Side-chain edits in a nanobody against an Arthrobacter metalloprotease

Burying a charged side chain costs water contacts that a binding partner has to replace. This site on an Arthrobacter metalloprotease posed that problem by placing positively charged arginines beside nonpolar and aromatic side chains, so that a binder faced both kinds of chemistry at close quarters. All structures and binding outcomes described here were computational estimates, and none was measured.

Target sequence: MRIEISRSGGFAGMTRTWSLEVSPAEAEERWLPLADRAAEAPRGEEARLERDQRDRYVYHIVIGYQEVTLPESRLDEPWKELIERARRGSTG

Starting nanobody: QVQLQESGGGLVQAGGSLRLSCAASGSLTSDVVTGWYRQAPGKQRELLASIYDDGSTNYADSVKDRFTISRDNAKNTVYLQINSLKPEDTAVYYCNSEDFLTVGGRYNYWGQGTQVTVSS

Backbone model:
């Protein structure tokens, strides 16, 4: 299963994108349940938070049928691990 | 620890060109964005252009026709070519780099600036 990750924000809102492959079993056991819980955040609160922190970065993560938006300040260890795997796999 | 030093500013007549340089001392990772800003007296700092370490770029609409950002990885230097200069381009030009050492962690570096003055 392909997972796509982008980081947006900072100076001019530039976006950088990475991707990685995980097994269907890993996605079903770990990443999809985590994405489902993250998707429960209130939409209005997310928009207000992003507006108030425009100098900061936001991560957008696409996993199968799920899309997760996480401000930099809300990244916990499972998400940091996933993003770092993608960054390391993409660096030449 | 990284330090940024701008150079290449000066006095130029309208219609002229300058190439600004932002030289980085020290080690940066492979996930870095560098941007050029300007600030005229009494005005807000304005983003002009940015470039990632892989060469991808972005430009403010106000300058995309006249300004070109580029990098030389061997010299660890980012350039801003500024053409068709107008008196309203008069400002201090700054470079900024963000180095994303870890996920959710980054270092932000600013240079001291270089003055560009455009006479009519």
């Amino acid at each position: 299963m392909r997972i796509e990750i982008s980081r947006s924000g900072g100076f001019a809102g530039m976006t950088r994108t990475w991707s990685l492959e995980v097994s269907p079993a890993e996605a079903e056991e770990r990443w999809l349940p985590l994405a489902d819980r993250a998707a429960e955040a209130p939409r209005g609160e997310e928009a207000r938070l992003e507006r108030d922190q425009r100098d900061r970065y936001v991560y957008h993560i696409v996993i199968g049928y799920q899309e997760v938006t996480l401000p930099e300040s809300r990244l916990d260890e499972p998400w940091k691990e996933l993003i770092e795997r993608a960054r390391r796999g993409s660096t030449g | 620890q990284v330090q940024l030093q701008e150079s290449g500013g000066g006095l130029v007549q309208a219609g002229g060109s300058l190439r600004l340089s932002c030289a980085a001392s020290g080690s940066l990772t492979s996930d870095v964005v560098t941007g050029w800003y300007r600030q005229a007296p009494g005005k807000q700092r304005e983003l002009l252009a940015s470039i990632y370490d892989d060469g991808s770029t972005n430009y403010a609409d106000s300058v995309k026709d006249r300004f070109t950002i580029s990098r030389d990885n061997a010299k660890n230097t980012v350039y801003l070519q500024i053409n068709s200069l107008k008196p309203e381009d008069t400002a201090v030009y700054y470079c900024n780099s963000e180095d994303f050492l870890t996920v959710g962690g980054r270092y932000n570096y600013w240079g001291q600036g270089t003055q560009v003055t455009v006479s009519s």

Residues are numbered sequentially along each chain, without an antibody numbering scheme. In the starting model, the nanobody's Asp31, Asp53 and Asp54 formed salt bridges to the target's Arg16, and Asp31 also reached Arg7 and Arg87. The three binding loops, CDR1 to CDR3, and some framework residues all touched the target. Each mutant carried edits to the nanobody and was compared with the reference, the best design up to that point.

1. Phe100Leu was computed to be negative for binding relative to the reference. In CDR3, Phe100 had rested against the target's Arg7 and Tyr57, with its backbone hydrogen-bonded to Arg87. Leucine kept the latter two contacts but lost Arg7, suggesting that a broad aromatic ring spanned this surface better.

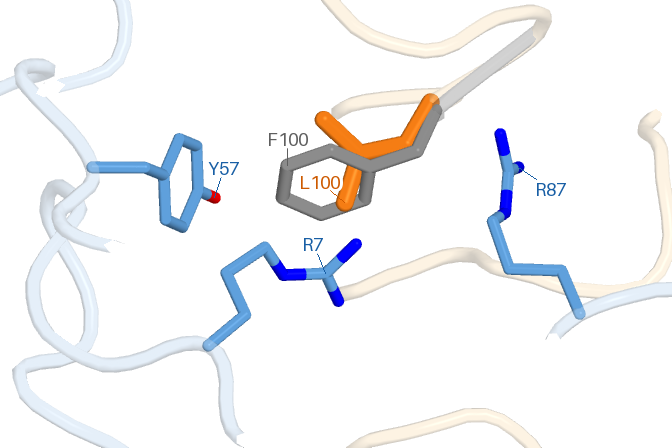
Phe100Leu with target Arg7, Tyr57 and Arg87, showing the old side chain in gray, the new one in orange and target residues in blue. Here and below, any dashes link polar atoms that lie close in one sampled model; only those that persist from model to model count as bonds in the text.

2. Thr102Ser gave no appreciable change in predicted binding. This CDR3 threonine only grazed the target's Arg87, and serine, one methyl group smaller, only grazed Glu84 and Arg87. The neighboring Val103 traded its packing against Arg87 for a backbone hydrogen bond to Glu84. The reference kept threonine.

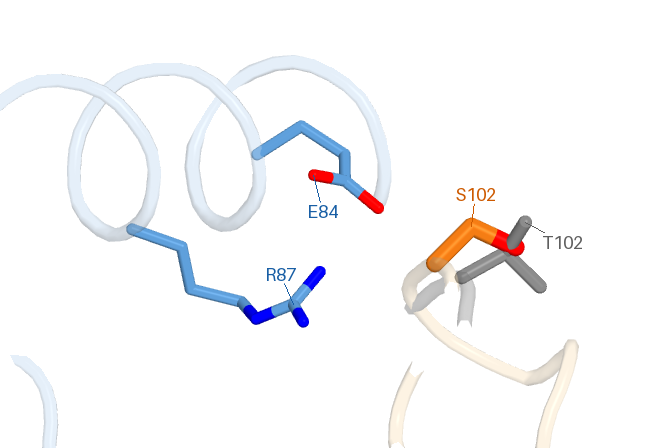
Thr102Ser with target Glu84 and Arg87.

3. The predicted effect of Tyr52Arg was much weaker binding. Tyr52, in CDR2, had lain against the target's Met14 and Arg16, and the mutant could not be placed reliably on the target. A positive charge beside Arg16 was plausibly repulsive.

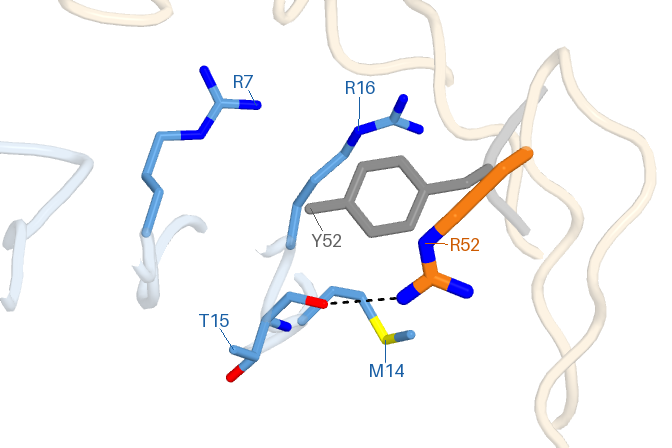
Tyr52Arg with target Arg7, Met14, Thr15 and Arg16.

4. Val32Ala with Ser56Asp was computed to be unfavorable for binding. In CDR1, valine had brushed the target's Arg16, whereas alanine made no lasting contact. In CDR2, aspartate skimmed the target's Met14 as serine had. The nanobody's Asp31 stopped packing against Arg16, although Ser30 gained a backbone hydrogen bond to it. Neither edit could be blamed separately.

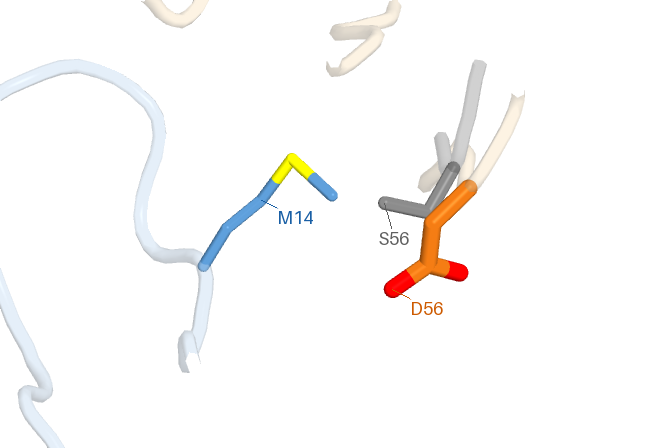
Ser56Asp with target Met14.

5. Tyr52Phe produced a much worse binder in the prediction. Only a hydroxyl group was removed from the ring that had covered the target's Met14 and Arg16, yet no dependable pose emerged. The tyrosine's contacts did not explain so large a loss.

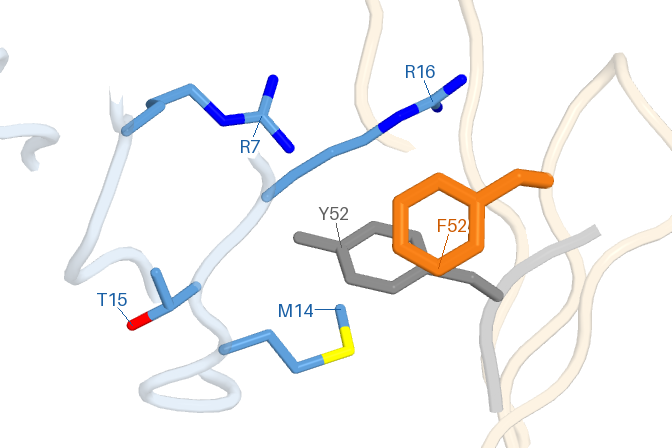
Tyr52Phe with target Arg7, Met14, Thr15 and Arg16.

6. Asp54Asn was expected to weaken binding greatly. This CDR2 aspartate had formed a salt bridge with the target's Arg16, and the mutant's placement was uncertain. Because asparagine is similar in shape but neutral, the negative charge probably mattered in this reference.

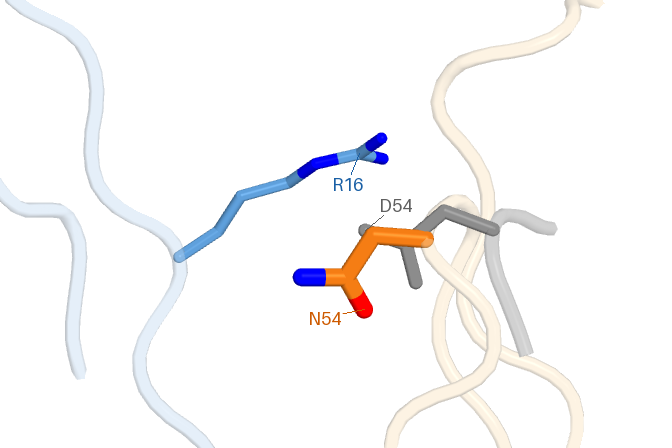
Asp54Asn, overlaid on the reference pose, with target Arg16.

7. Glu98Tyr was computed to be strongly negative for binding. Glu98, in CDR3, had both pressed against the target's Tyr57 and hydrogen-bonded to it. The mutant had no reliable pose, perhaps because a bulky ring could not reproduce the carboxylate's hydrogen-bond geometry.

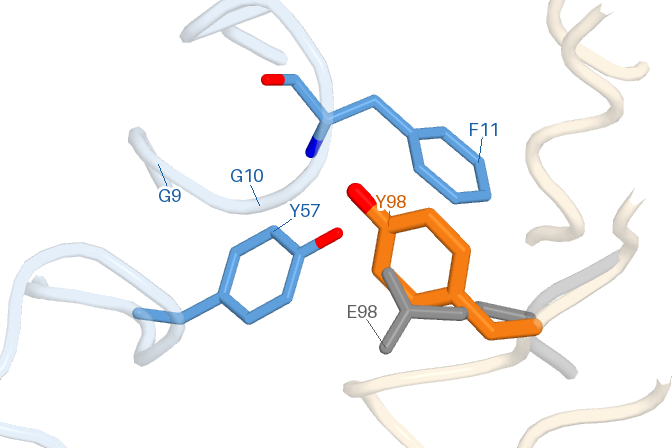
Glu98Tyr, overlaid on the reference pose, with target Gly9, Gly10, Phe11 and Tyr57.

8. Tyr52Asp with Phe100Tyr made a far poorer predicted binder, with no trustworthy pose. The first edit put a short, charged group where a ring had covered the target's Met14 and Arg16. The second added a hydroxyl to the ring beside the target's Arg7 and Tyr57. Either or both could have been responsible.

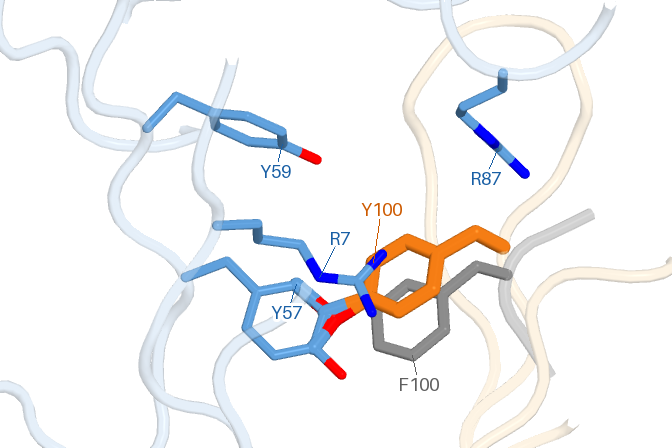
Phe100Tyr with target Arg7, Tyr57, Tyr59 and Arg87.

9. The modelled effect of Phe100Glu was weaker binding. An acid might in principle pair with the target's Arg7, but it offered no flat surface to replace the ring's packing against Arg7 and Tyr57. The mutant's position on the target remained unresolved.

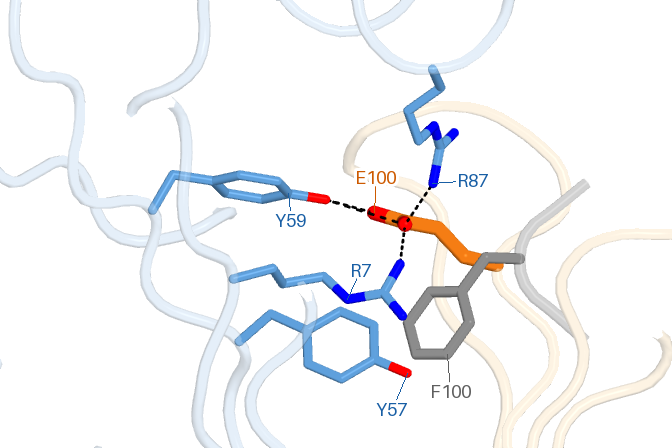
Phe100Glu with target Arg7, Tyr57, Tyr59 and Arg87.

10. Val32Glu with Ser50Phe was computed to reduce binding. Both original residues had been marginal contacts. Glu32 now formed salt bridges with the target's Arg7 and Arg16, while Phe50, in CDR2, packed against its Phe11, Ala12 and Met14. However, the pose shifted and the nanobody's Asp31 lost its bridges to those same arginines. The new contacts thus seemed partly to replace existing ones.

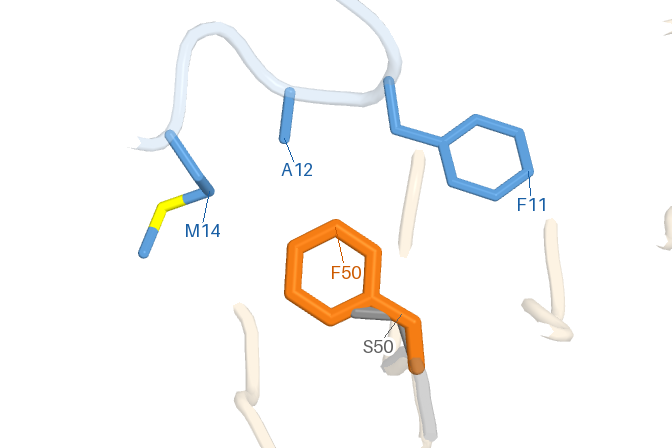
Ser50Phe, with the old binder overlaid on the new pose, beside target Phe11, Ala12 and Met14.

11. Asp31Tyr gave a much worse predicted binder. From CDR1, the aspartate had bridged the target's Arg7, Arg16 and Arg87, linking strand and helix residues. A large neutral ring presumably could not balance this cluster of charges, and no convincing pose was found.

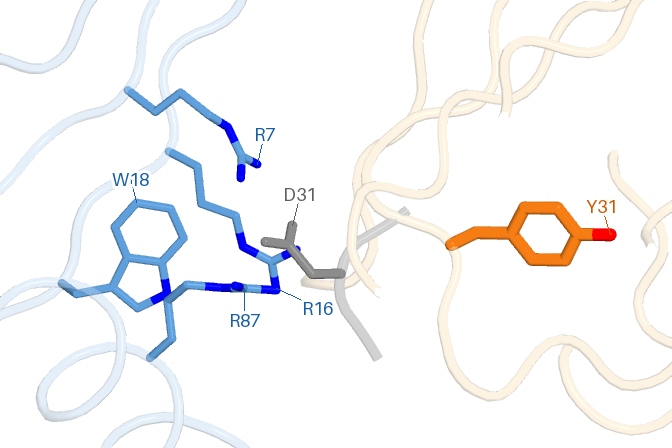
Asp31Tyr, overlaid on the reference pose, with target Arg7, Arg16, Trp18 and Arg87.

12. Tyr52Leu was expected to strengthen binding, and this mutant became the reference. Leucine preserved the packing against the target's Met14 and Arg16. The nanobody's Val33 now also met Met14, and Val103 gained a backbone hydrogen bond to the target's Glu84, although some packing against Arg16 and Arg87 was lost elsewhere. A compact aliphatic group may have fitted the methionine better than either ring, though this left unexplained why tyrosine had outperformed phenylalanine.

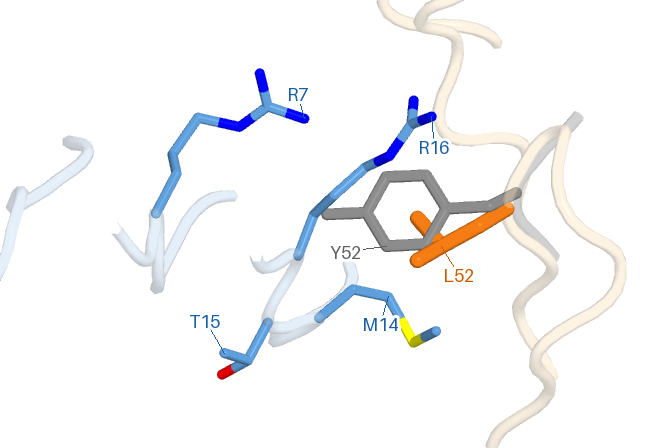
Tyr52Leu with target Arg7, Met14, Thr15 and Arg16.

13. Val33Ile with Gly104Thr was computed to be positive for binding, and both edits joined Leu52 in the new reference. In CDR1, the longer isoleucine kept the contact with the target's Met14 and extended to Tyr57. In CDR3, glycine had grazed the target's Glu72, and threonine lightly touched Leu75 and Lys80 as well. The nanobody's Val103 gained a backbone hydrogen bond to the target's Tyr59. Fuller packing and a stiffer loop were both plausible causes, but the edits were not tested separately.

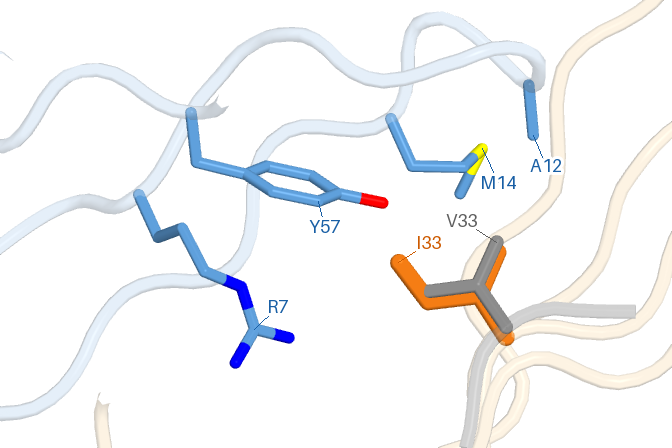
Val33Ile with target Arg7, Ala12, Met14 and Tyr57.

14. Ser50Leu with Leu101Thr yielded a much poorer predicted binder. In this reference, Ser50 hydrogen-bonded to the backbone of the target's Ala12 and packed against Met14. Leucine, lacking a hydroxyl, merely leaned on Ala12. In CDR3, Thr101 gave up a faint contact with the target's Arg87, and the nanobody's Ile33 also parted from Tyr57. The lost hydrogen bond may have contributed, though its share was unknown.

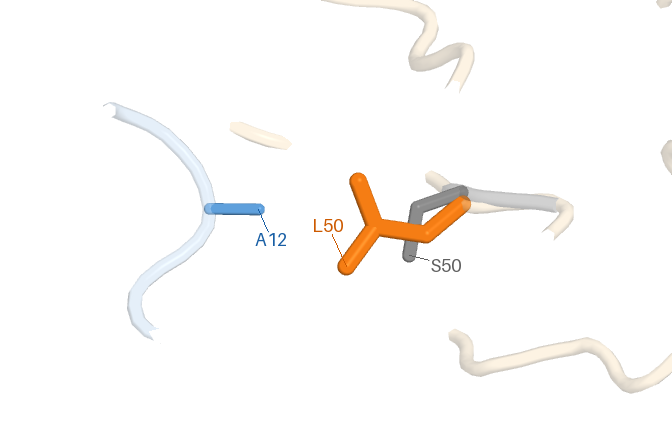
Ser50Leu, with the old binder overlaid on the new pose, beside target Ala12.

15. The predicted effect of Asp31Leu with Ser56Pro was much weaker binding, and no reliable pose remained. Leucine removed the charge facing the target's Arg7, Arg16 and Arg87, while proline constrained the CDR2 backbone near Met14. The result agreed with Asp31Tyr, but a cost from proline could not be excluded.

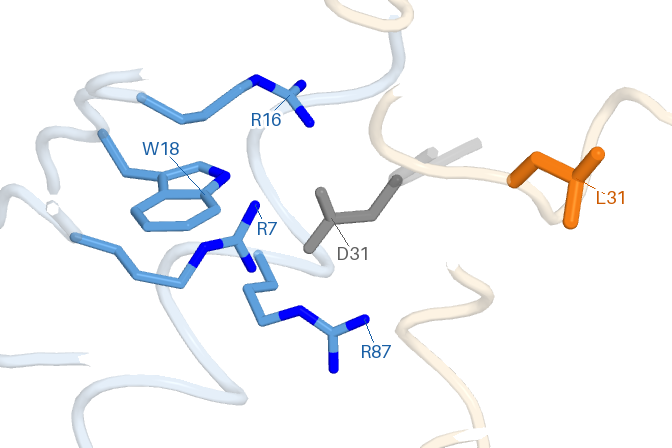
Asp31Leu, overlaid on the reference pose, with target Arg7, Arg16, Trp18 and Arg87.

16. Phe100Glu, now made in the updated reference, was computed to be strongly negative for binding. Glutamate formed a salt bridge with the target's Arg7 and kept the backbone bond to Arg87, but the ring's packing was gone. The nanobody's Asp31 lost its own bridge to Arg7, and Ile33 lost contact with the target's Met14 and Tyr57. The new acid apparently competed for an arginine that already had a partner.

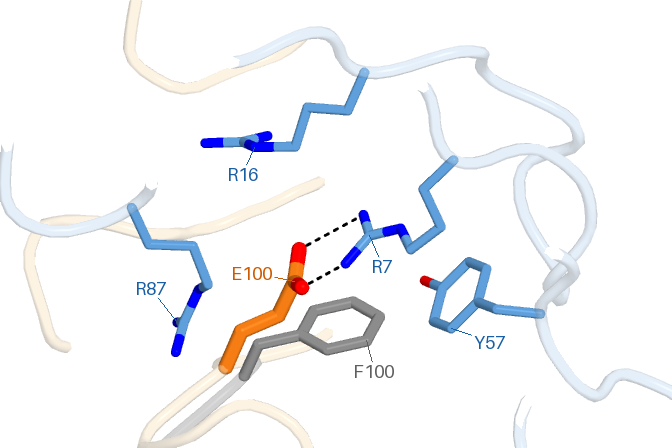
Phe100Glu with target Arg7, Arg16, Tyr57 and Arg87.

17. Ser56Phe gave a worse predicted binder. The ring packed against the target's Met14, which serine had only skimmed, but the nanobody's Ile33 lost its contact with Tyr57. Added bulk at this edge may have disturbed the central packing, a cost that small gains in CDR3 did not offset.

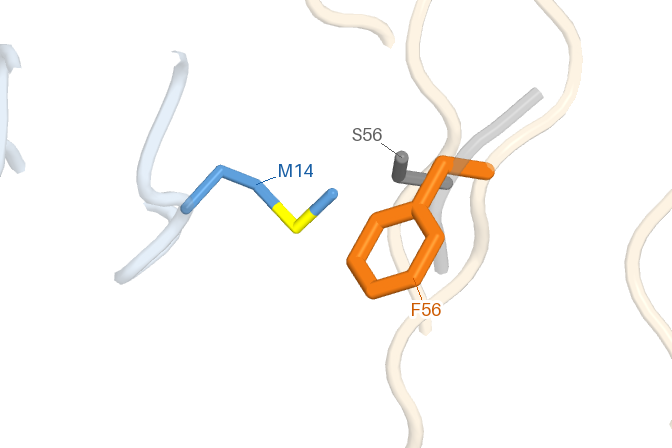
Ser56Phe with target Met14.

The best design overall was mutant 13, carrying Val33Ile, Tyr52Leu and Gly104Thr. It was predicted to bind far better than the starting nanobody, with moderate confidence in the modelled interface.

Final nanobody: QVQLQESGGGLVQAGGSLRLSCAASGSLTSDVITGWYRQAPGKQRELLASILDDGSTNYADSVKDRFTISRDNAKNTVYLQINSLKPEDTAVYYCNSEDFLTVTGRYNYWGQGTQVTVSS

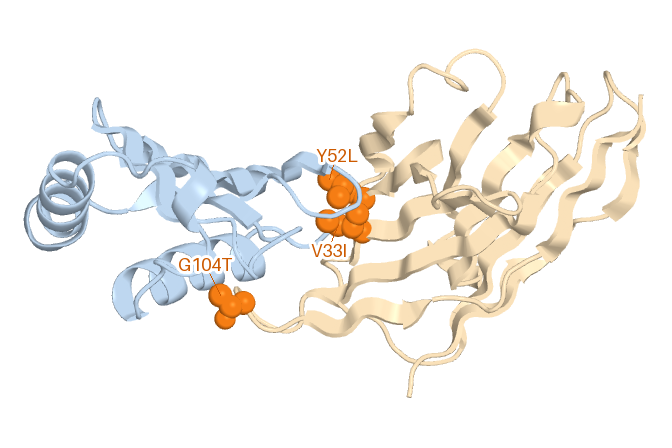
The final complex, with the target in pale blue, the nanobody in pale orange and the changed side chains as orange spheres.

The predictions favored a binder that met the target's arginine cluster with a well-placed acid and covered the adjacent surface with closely fitting nonpolar groups. Asp31 paired with the target's Arg7, Arg16 and Arg87. Asp54 mattered in the starting design, although its salt bridge was not among the final contacts. Leu52 and Ile33 covered the target's Met14, while its Tyr57 received packing from Ile33 and the Phe100 ring and a hydrogen bond from Glu98. A small hydroxyl side chain at nanobody position 50 suited the target's Ala12 backbone. The nonpolar Val103 against the target's helix and the Arg106 salt bridge to its Glu72 also carried the interface, though neither was varied.

The predictions disfavored removing the charge at nanobody positions 31 or 54, placing arginine or phenylalanine at 52, replacing Glu98 with tyrosine, and exchanging the ring at 100 for leucine or glutamate. Mutants with bulky groups at 50 or 56 also fared worse. Extra salt bridges brought no predicted gain when they came at the expense of those made by Asp31.